Changing a Three-Helix Binder One Side Chain at a Time

The target is a cytochrome c oxidase subunit from Mesangiospermae, the main group of flowering plants; the sequence used may be a single domain of it. The binder is a small protein of 85 residues. All structures and binding effects described here were computed, and none was measured.

Target sequence: MDEIELKTAPVDFRFPTTNQSRHCFTRYIEFHRCVASKGEEAGECDKFAKYYRSLCPGEWVDKWNEQRESGTFAGPL
Starting binder sequence: SMREMKKEKLVRRFRDMMNFVRALVQMFQQFGLLSKEEQRKYLREYEEIGKNIIKEMEENGFKEEAEEARKELEEFFKEMFEKVQ

Structure prediction before any mutation:
Amino acid sequence: MDEIELKTAPVDFRFPTTNQSRHCFTRYIEFHRCVASKGEEAGECDKFAKYYRSLCPGEWVDKWNEQRESGTFAGPL
Amino acid sequence: SMREMKKEKLVRRFRDMMNFVRALVQMFQQFGLLSKEEQRKYLREYEEIGKNIIKEMEENGFKEEAEEARKELEEFFKEMFEKVQ
């Protein structure tokens, strides 16, 4: 019964449809894959950044960025 | 020095990749937008990227950092794959 609720993101004025959500999320992943692979300053990653910024609600990106920043790796590095 | 800056950039890139993957796994669990196979595919891709960063550390003579990163990579991705199984 609850699978539909889990599949649809909470609706508000900034949340896209399920297909748009998957596309947004994929572009965000691809941007960070590019950065990890090529380095933060690589111009090759700019297109991925433009894609996810145009597709993703700002609130989601802010939340995801906060999760990245708070997930500090505790290793000696 | 240029050598020390290069080391710091490689270590930061490795750490930032690890931090992103931890957040990514949390996002996988929260949203349910991707199949388990897609989730594992991304984890494998990121693990390979981590191995390549370590290879760059080795190629530049940063052997201590590379050895430490290798141990951390193995333990970290074991944990991440367990979470998405």

The target site poses a mixed chemical problem. Its helices present oily and aromatic residues (Phe25, Ile29, Trp64) beside positive ones (Arg22, Arg33, Arg68). A turn at Ala36 to Glu41 adds exposed backbone and two acids, and a loop from Gly71 to Leu77 offers Phe73, Pro76 and more backbone. A binder must cover the oily parts without leaving charges and polar groups badly matched.

In the starting model, binder helix 1 crosses most of this surface, helix 2 lies near Ile29, Arg33 and Ala36, and helix 3 reaches the Phe73 to Leu77 loop. Each mutant below carried one swap in the best design so far, and replaced it only when predicted to bind better.

1. For the R15Q mutant, binding to the target probably deteriorated. Binder Arg15, in helix 1, had packed on target Phe73 and Leu77 and hydrogen-bonded to the backbone of Leu77. Gln15 kept only a marginal touch on Leu77. Nearby, binder Asn19 lost its hydrogen bond to the backbone of Phe73. The likely reason is that glutamine is shorter and uncharged, so it replaced little of arginine's reach. Arg15 stayed.

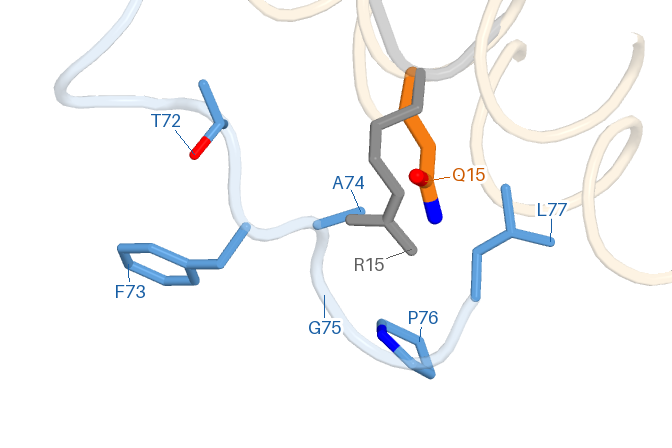
R15Q beside target residues Phe73, Pro76 and Leu77, with the old side chain in gray, the new one in orange and the target's residues in blue. Only one of the repeated predictions is pictured each time, with dashes for its possible hydrogen bonds; some don't hold up in repeat predictions, and the text doesn't count them.

2. When E45Y was introduced into the best design so far, binding was predicted to be much weaker. Binder Glu45, in helix 2, had formed a salt bridge with target Arg33. The model did not settle on a reliable placement for the mutant, so its new contacts cannot be read. Tyrosine carries no negative charge to pair with Arg33, which may account for the drop. Glu45 was kept.

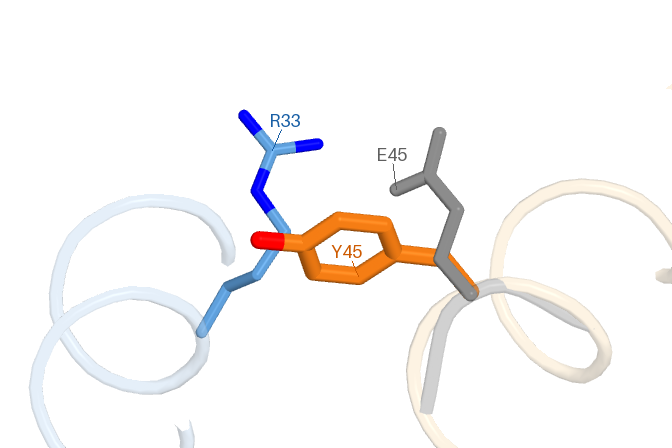
E45Y near target Arg33, with the mutant laid onto the earlier design's pose.

3. For F76Y, the model expected binding to fall. Binder Phe76, in helix 3, had packed on target Phe73, but Tyr76 held no steady contact with the target. In helix 1, Val11 also came away from Leu77, and Met18 and Asn19 lost their contacts with Phe73. The swap adds only a hydroxyl group, so its polarity was perhaps unwelcome beside an aromatic ring. Phe76 remained.

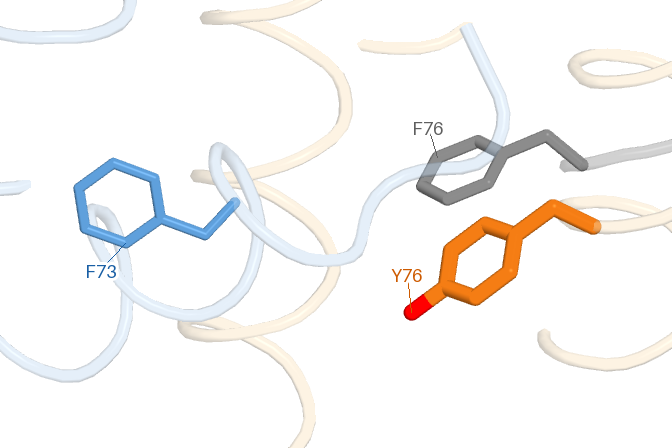
F76Y beside target Phe73.

4. For the F31Q mutant, binding to the target probably improved. Binder residue 31, near the end of helix 1, packed on target Trp64 both as phenylalanine and as glutamine. Other contacts were actually lost: Met18 and Asn19 with Phe73, and Glu65 with Leu77. Glutamine is polar yet long enough to lie against a tryptophan, but the contacts do not explain the gain. F31Q was carried forward into the best design so far.

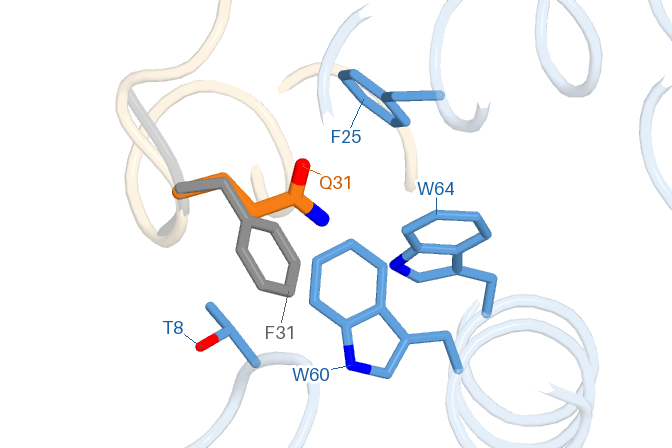
F31Q near target residues Phe25, Trp60 and Trp64.

5. When N19Q was introduced into the best design so far, binding was predicted to weaken. Binder Asn19, in helix 1, had packed on target Gly71 and Thr72 and hydrogen-bonded to the backbone of Gly71. Gln19 hydrogen-bonded instead to the backbone of Arg68 and to Thr72, and Arg15 lost its packing on Leu77. Hydrogen bonding was therefore moved rather than removed; the longer side chain may simply fit less well against the loop. Asn19 stayed.

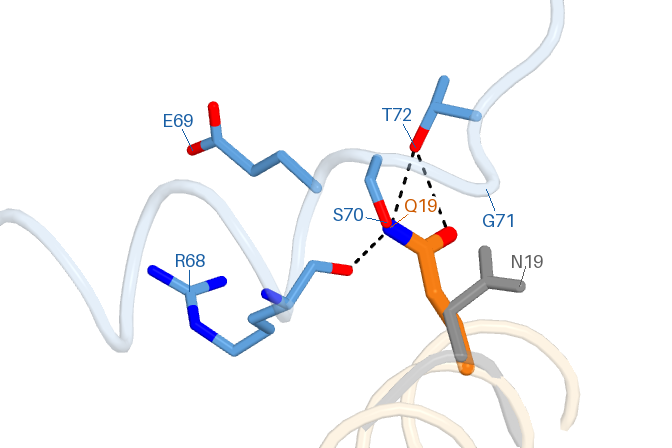
N19Q beside target residues Arg68, Gly71 and Thr72.

6. For F28P, the model expected binding to fall steeply. Binder Phe28, in helix 1, had packed on target Phe25, and Pro28 made no steady contact. Gln31 left Trp64 and Tyr46 left His32, while Phe20 gained packing on Ile29 and the backbone of Gly32 gained a hydrogen bond to Arg22. Proline removes the aromatic ring and also tends to disrupt a helix; this swap cannot separate the two effects. Phe28 was retained.

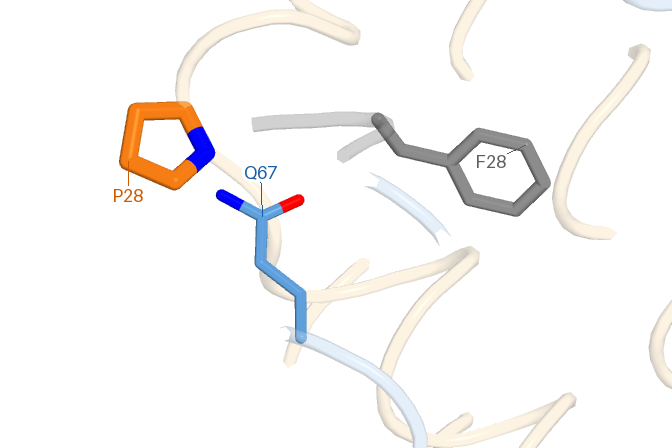
F28P near target Gln67, with the old binder laid onto the new pose.

7. For the E45R mutant, binding to the target probably deteriorated badly. Position 45 was again glutamate in the best design so far, in a salt bridge with target Arg33. As with the tyrosine at this position, the mutant had no dependable modelled placement, so no new contacts can be described. Arginine puts a positive charge where the target already has one, and repulsion is a plausible cause. Glu45 stayed.

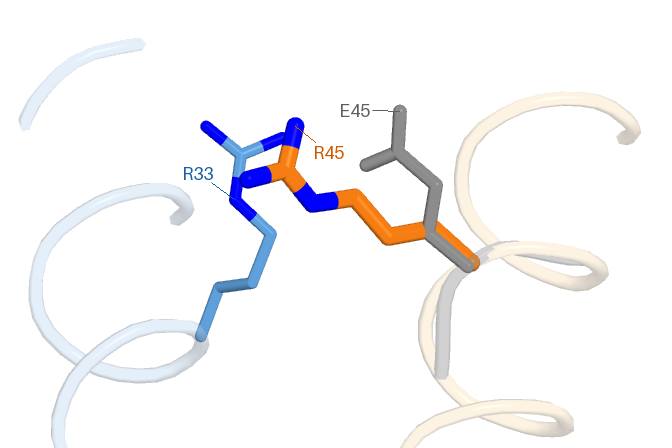
E45R near target Arg33, with the mutant laid onto the earlier design's pose.

8. When Y46F was introduced into the best design so far, binding was predicted to improve. Binder Tyr46, in helix 2, had hydrogen-bonded to the backbone of target Ile29 and Arg33 while packing on Ile29, His32 and Arg33. Phe46 gave up the hydrogen bonds but kept all that packing. In helix 1, Met18 and Asn19 regained contact with Phe73. Perhaps the oily ring mattered more here than the hydroxyl. Y46F joined F31Q in the best design so far.

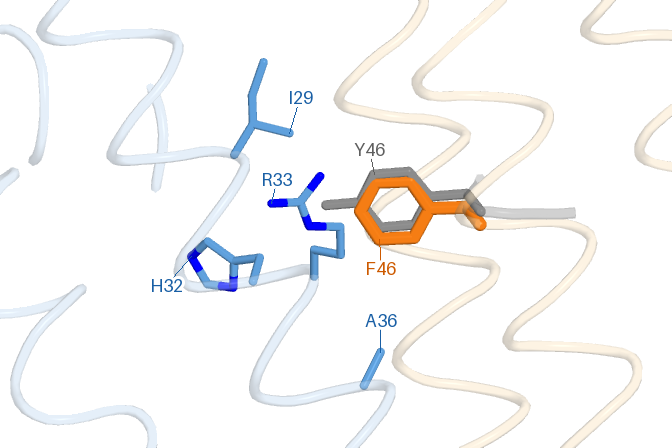
Y46F beside target residues Ile29, His32, Arg33 and Ala36.

9. For F20Y, the model expected binding to fall. Binder residue 20, in helix 1, packed on target His32 and Arg68 before and after the swap, and Phe46 even gained packing on Ala36. The listed contacts thus do not show a loss. The only chemical change is an added hydroxyl, which may be poorly accommodated at this spot. Phe20 was kept.

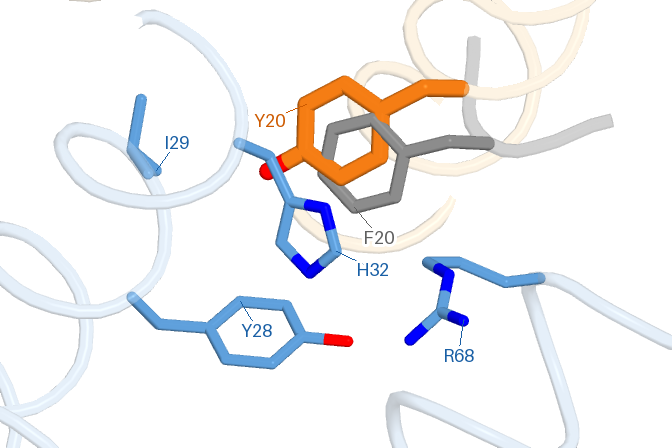
F20Y beside target residues Tyr28, Ile29, His32 and Arg68.

10. For the Y42I mutant, binding to the target probably persisted unchanged. Binder residue 42, in helix 2, packed on target Ile29 as tyrosine and as isoleucine. Both side chains offer oily surface, which would explain why either served. Close by, Ile49 gained packing on Arg33, and Lys41 no longer sat near that like-charged residue. With no predicted gain, Tyr42 remained.

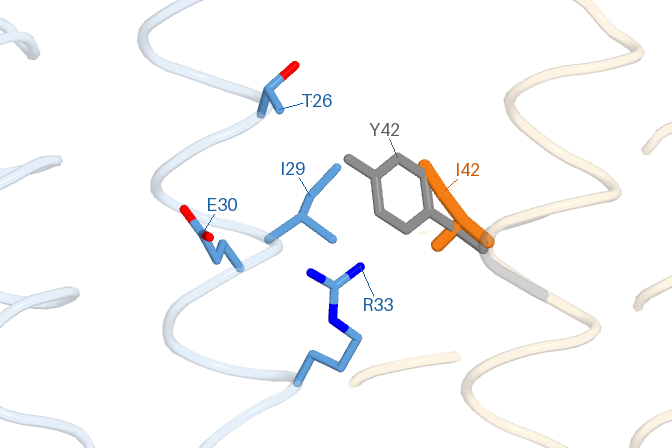
Y42I near target residues Thr26, Ile29 and Arg33.

11. When I49M was introduced into the best design so far, binding was predicted to weaken. Binder Ile49, in helix 2, had packed on target Ala36 and Ser37. Met49 kept Ser37 but lost Ala36. Methionine is oily too, but it is longer and more flexible, so it may cover this small patch less firmly. Ile49 stayed.

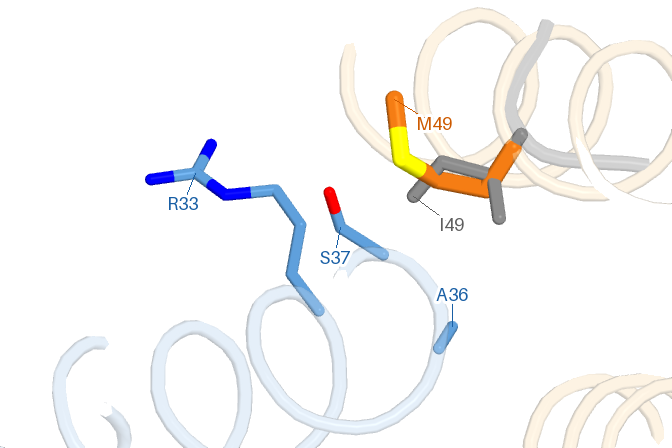
I49M beside target residues Arg33, Ala36 and Ser37.

12. For D16Y, the model expected binding to rise. Binder Asp16, in helix 1, had no steady contact with the target. Tyr16 hydrogen-bonded to target His32 and packed on Val35, Ala36 and Glu40. Arg13 also gained a hydrogen bond to the backbone of Ser37, and Phe20 gained packing on Ile29. The likely benefit is an aromatic side chain with a polar end, in place of an acid close to the target's own Glu40. D16Y was carried forward with F31Q and Y46F.

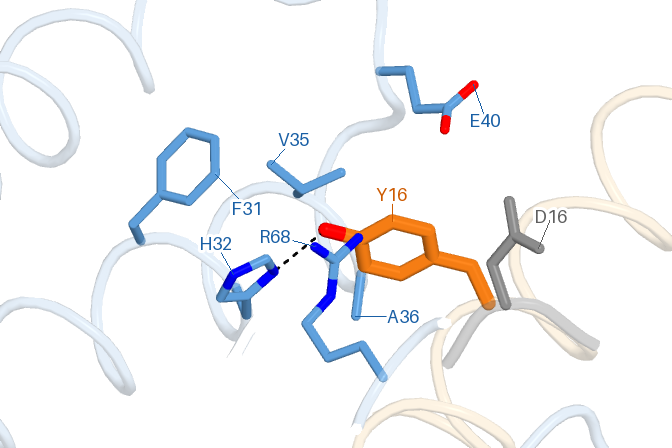
D16Y near target residues His32, Val35, Ala36 and Glu40.

13. For the F20D mutant, binding to the target probably deteriorated badly. Binder Phe20 had packed on target Tyr28, Ile29, His32 and Arg68. Asp20 kept only Arg68, though it formed a salt bridge there. Phe14 and Arg15 also lost their contacts with Leu77. One new charge pair apparently did not repay the lost aromatic surface. Phe20 was kept.

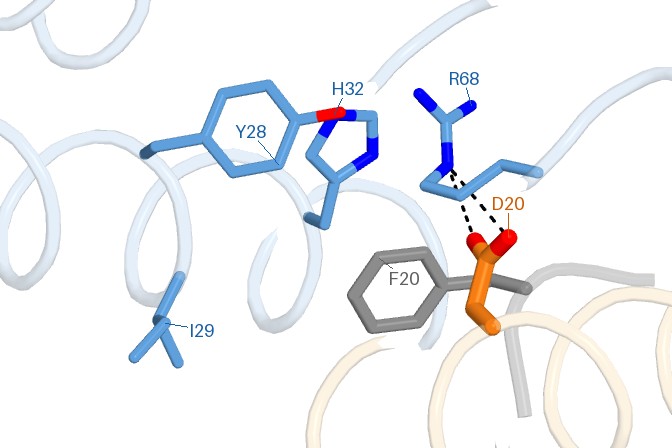
F20D beside target residues Tyr28, Ile29, His32 and Arg68.

14. When R13E was introduced into the best design so far, binding was predicted to be far weaker. Binder Arg13, in helix 1, had hydrogen-bonded to the backbone of target Ala36 and Ser37 and packed on Gly39. The mutant's placement was too uncertain to show what Glu13 did. Glutamate is shorter and reverses the charge, so it probably could not take over arginine's role. Arg13 remained.

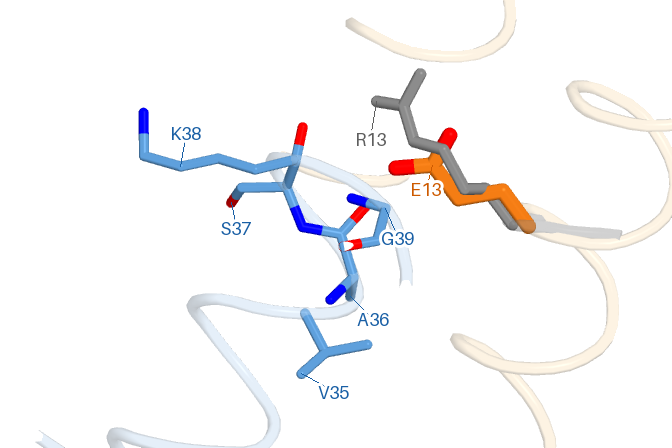
R13E near target residues Ala36, Ser37 and Gly39, with the mutant laid onto the earlier design's pose.

15. For L33Y, the model expected binding to hold. Binder Leu33, in the loop after helix 1, had packed on target Ser21 and Phe25. Tyr33 kept both and added Arg22 and Trp60. The larger ring touched more of the target, yet no benefit was predicted, and the contacts do not say why. Leu33 stayed.

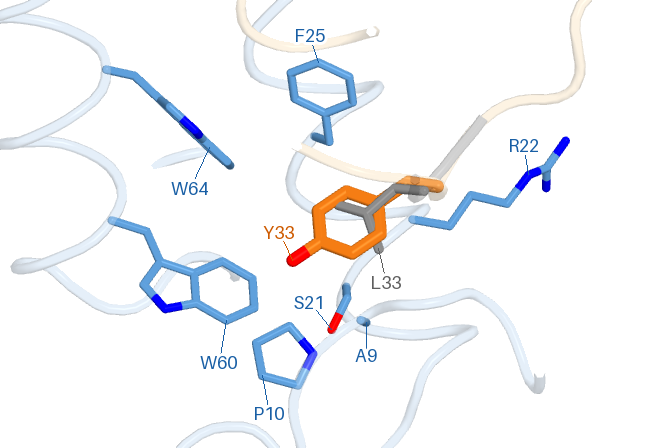
L33Y near target residues Ser21, Arg22, Phe25 and Trp60.

16. For the F46M mutant, binding to the target probably persisted unchanged. Binder Phe46 had packed on target Ile29 and Arg33, and Met46 kept only Arg33. Ile49 gained packing on Arg33 and Leu33 on Arg22, while Arg13 lost its hydrogen bond to the backbone of Ser37 and Phe20 its packing on Tyr28. Both side chains at 46 are large and oily, which may be what counts. Phe46 was kept.

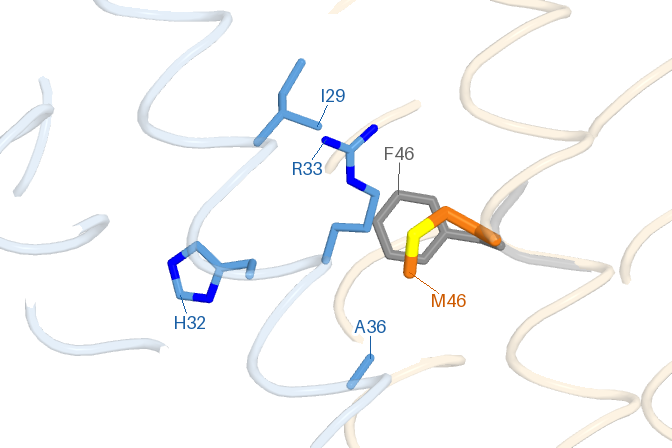
F46M beside target residues Ile29, His32, Arg33 and Ala36.

17. When A69P was introduced into the best design so far, binding was predicted to stay essentially the same. Binder Ala69, in helix 3, had only a marginal touch on target Leu77, and Pro69 had no steady contact. Phe14 and Arg15 lost contacts with Leu77, and Leu34 lost Arg22, without a predicted penalty. Residue 69 itself had little contact to lose. Ala69 stayed.

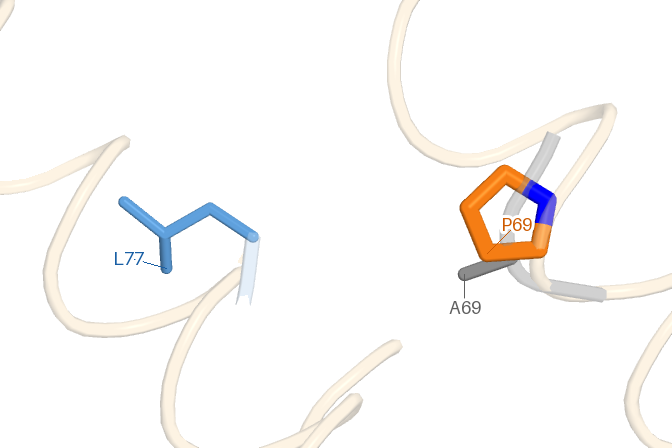
A69P near target Leu77.

18. For A69G, the model expected binding to hold. Binder Gly69 grazed target Leu77 much as Ala69 had. Removing one small methyl group at the fringe of the interface probably changed little. Ala69 was kept.

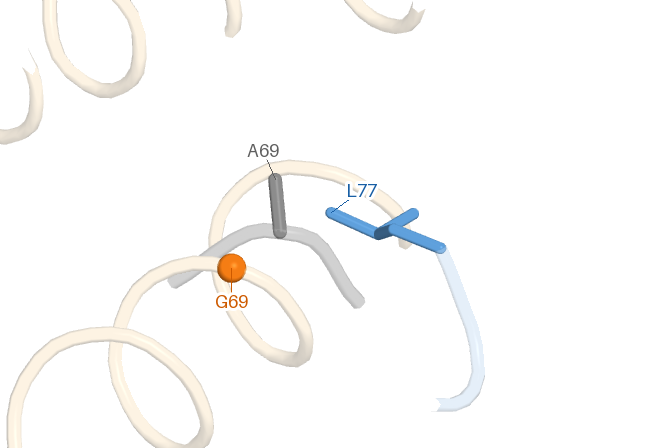
A69G near target Leu77.

The best design overall carries F31Q, Y46F and D16Y, and is predicted to bind far better than the starting design.

Final binder sequence: SMREMKKEKLVRRFRYMMNFVRALVQMFQQQGLLSKEEQRKYLREFEEIGKNIIKEMEENGFKEEAEEARKELEEFFKEMFEKVQ

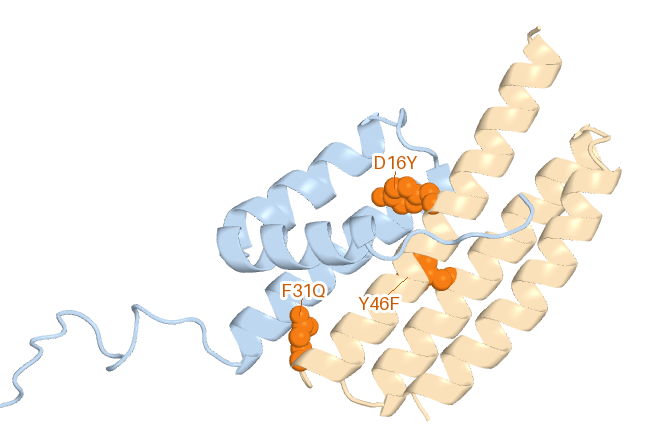
The whole final complex, with the target in pale blue, the binder in pale orange, and the side chains that differ from the start as orange spheres.

What this target wants, as far as the predictions go, is an oily core framed by well-placed charges. Helix 1 carries most of the interface. The predictions favor phenylalanine at 20, where even an added hydroxyl was costly, and at 28, although only proline was tried there. Tyrosine at 16 suits the His32 to Glu40 region, and glutamine works at 31 for reasons the contacts leave open.

Arginine is favored at 13 and 15, where it reaches target backbone, and asparagine at 19 against the Gly71 to Phe73 loop. In helix 2, glutamate at 45 should face Arg33: both replacements lost the negative charge and were predicted to be much worse. Position 46 favors a large oily side chain without a hydroxyl, and 49 favors isoleucine over methionine. In helix 3, phenylalanine at 76 suits Phe73.

Positions 33, 42 and 69 tolerated the swaps tried. The predictions advise against trading aromatic surface for a lone charge, adding hydroxyls at 20, 46 or 76, or placing a positive charge opposite Arg33. They also caution against counting contacts alone, since some mutants gained them without any expected benefit.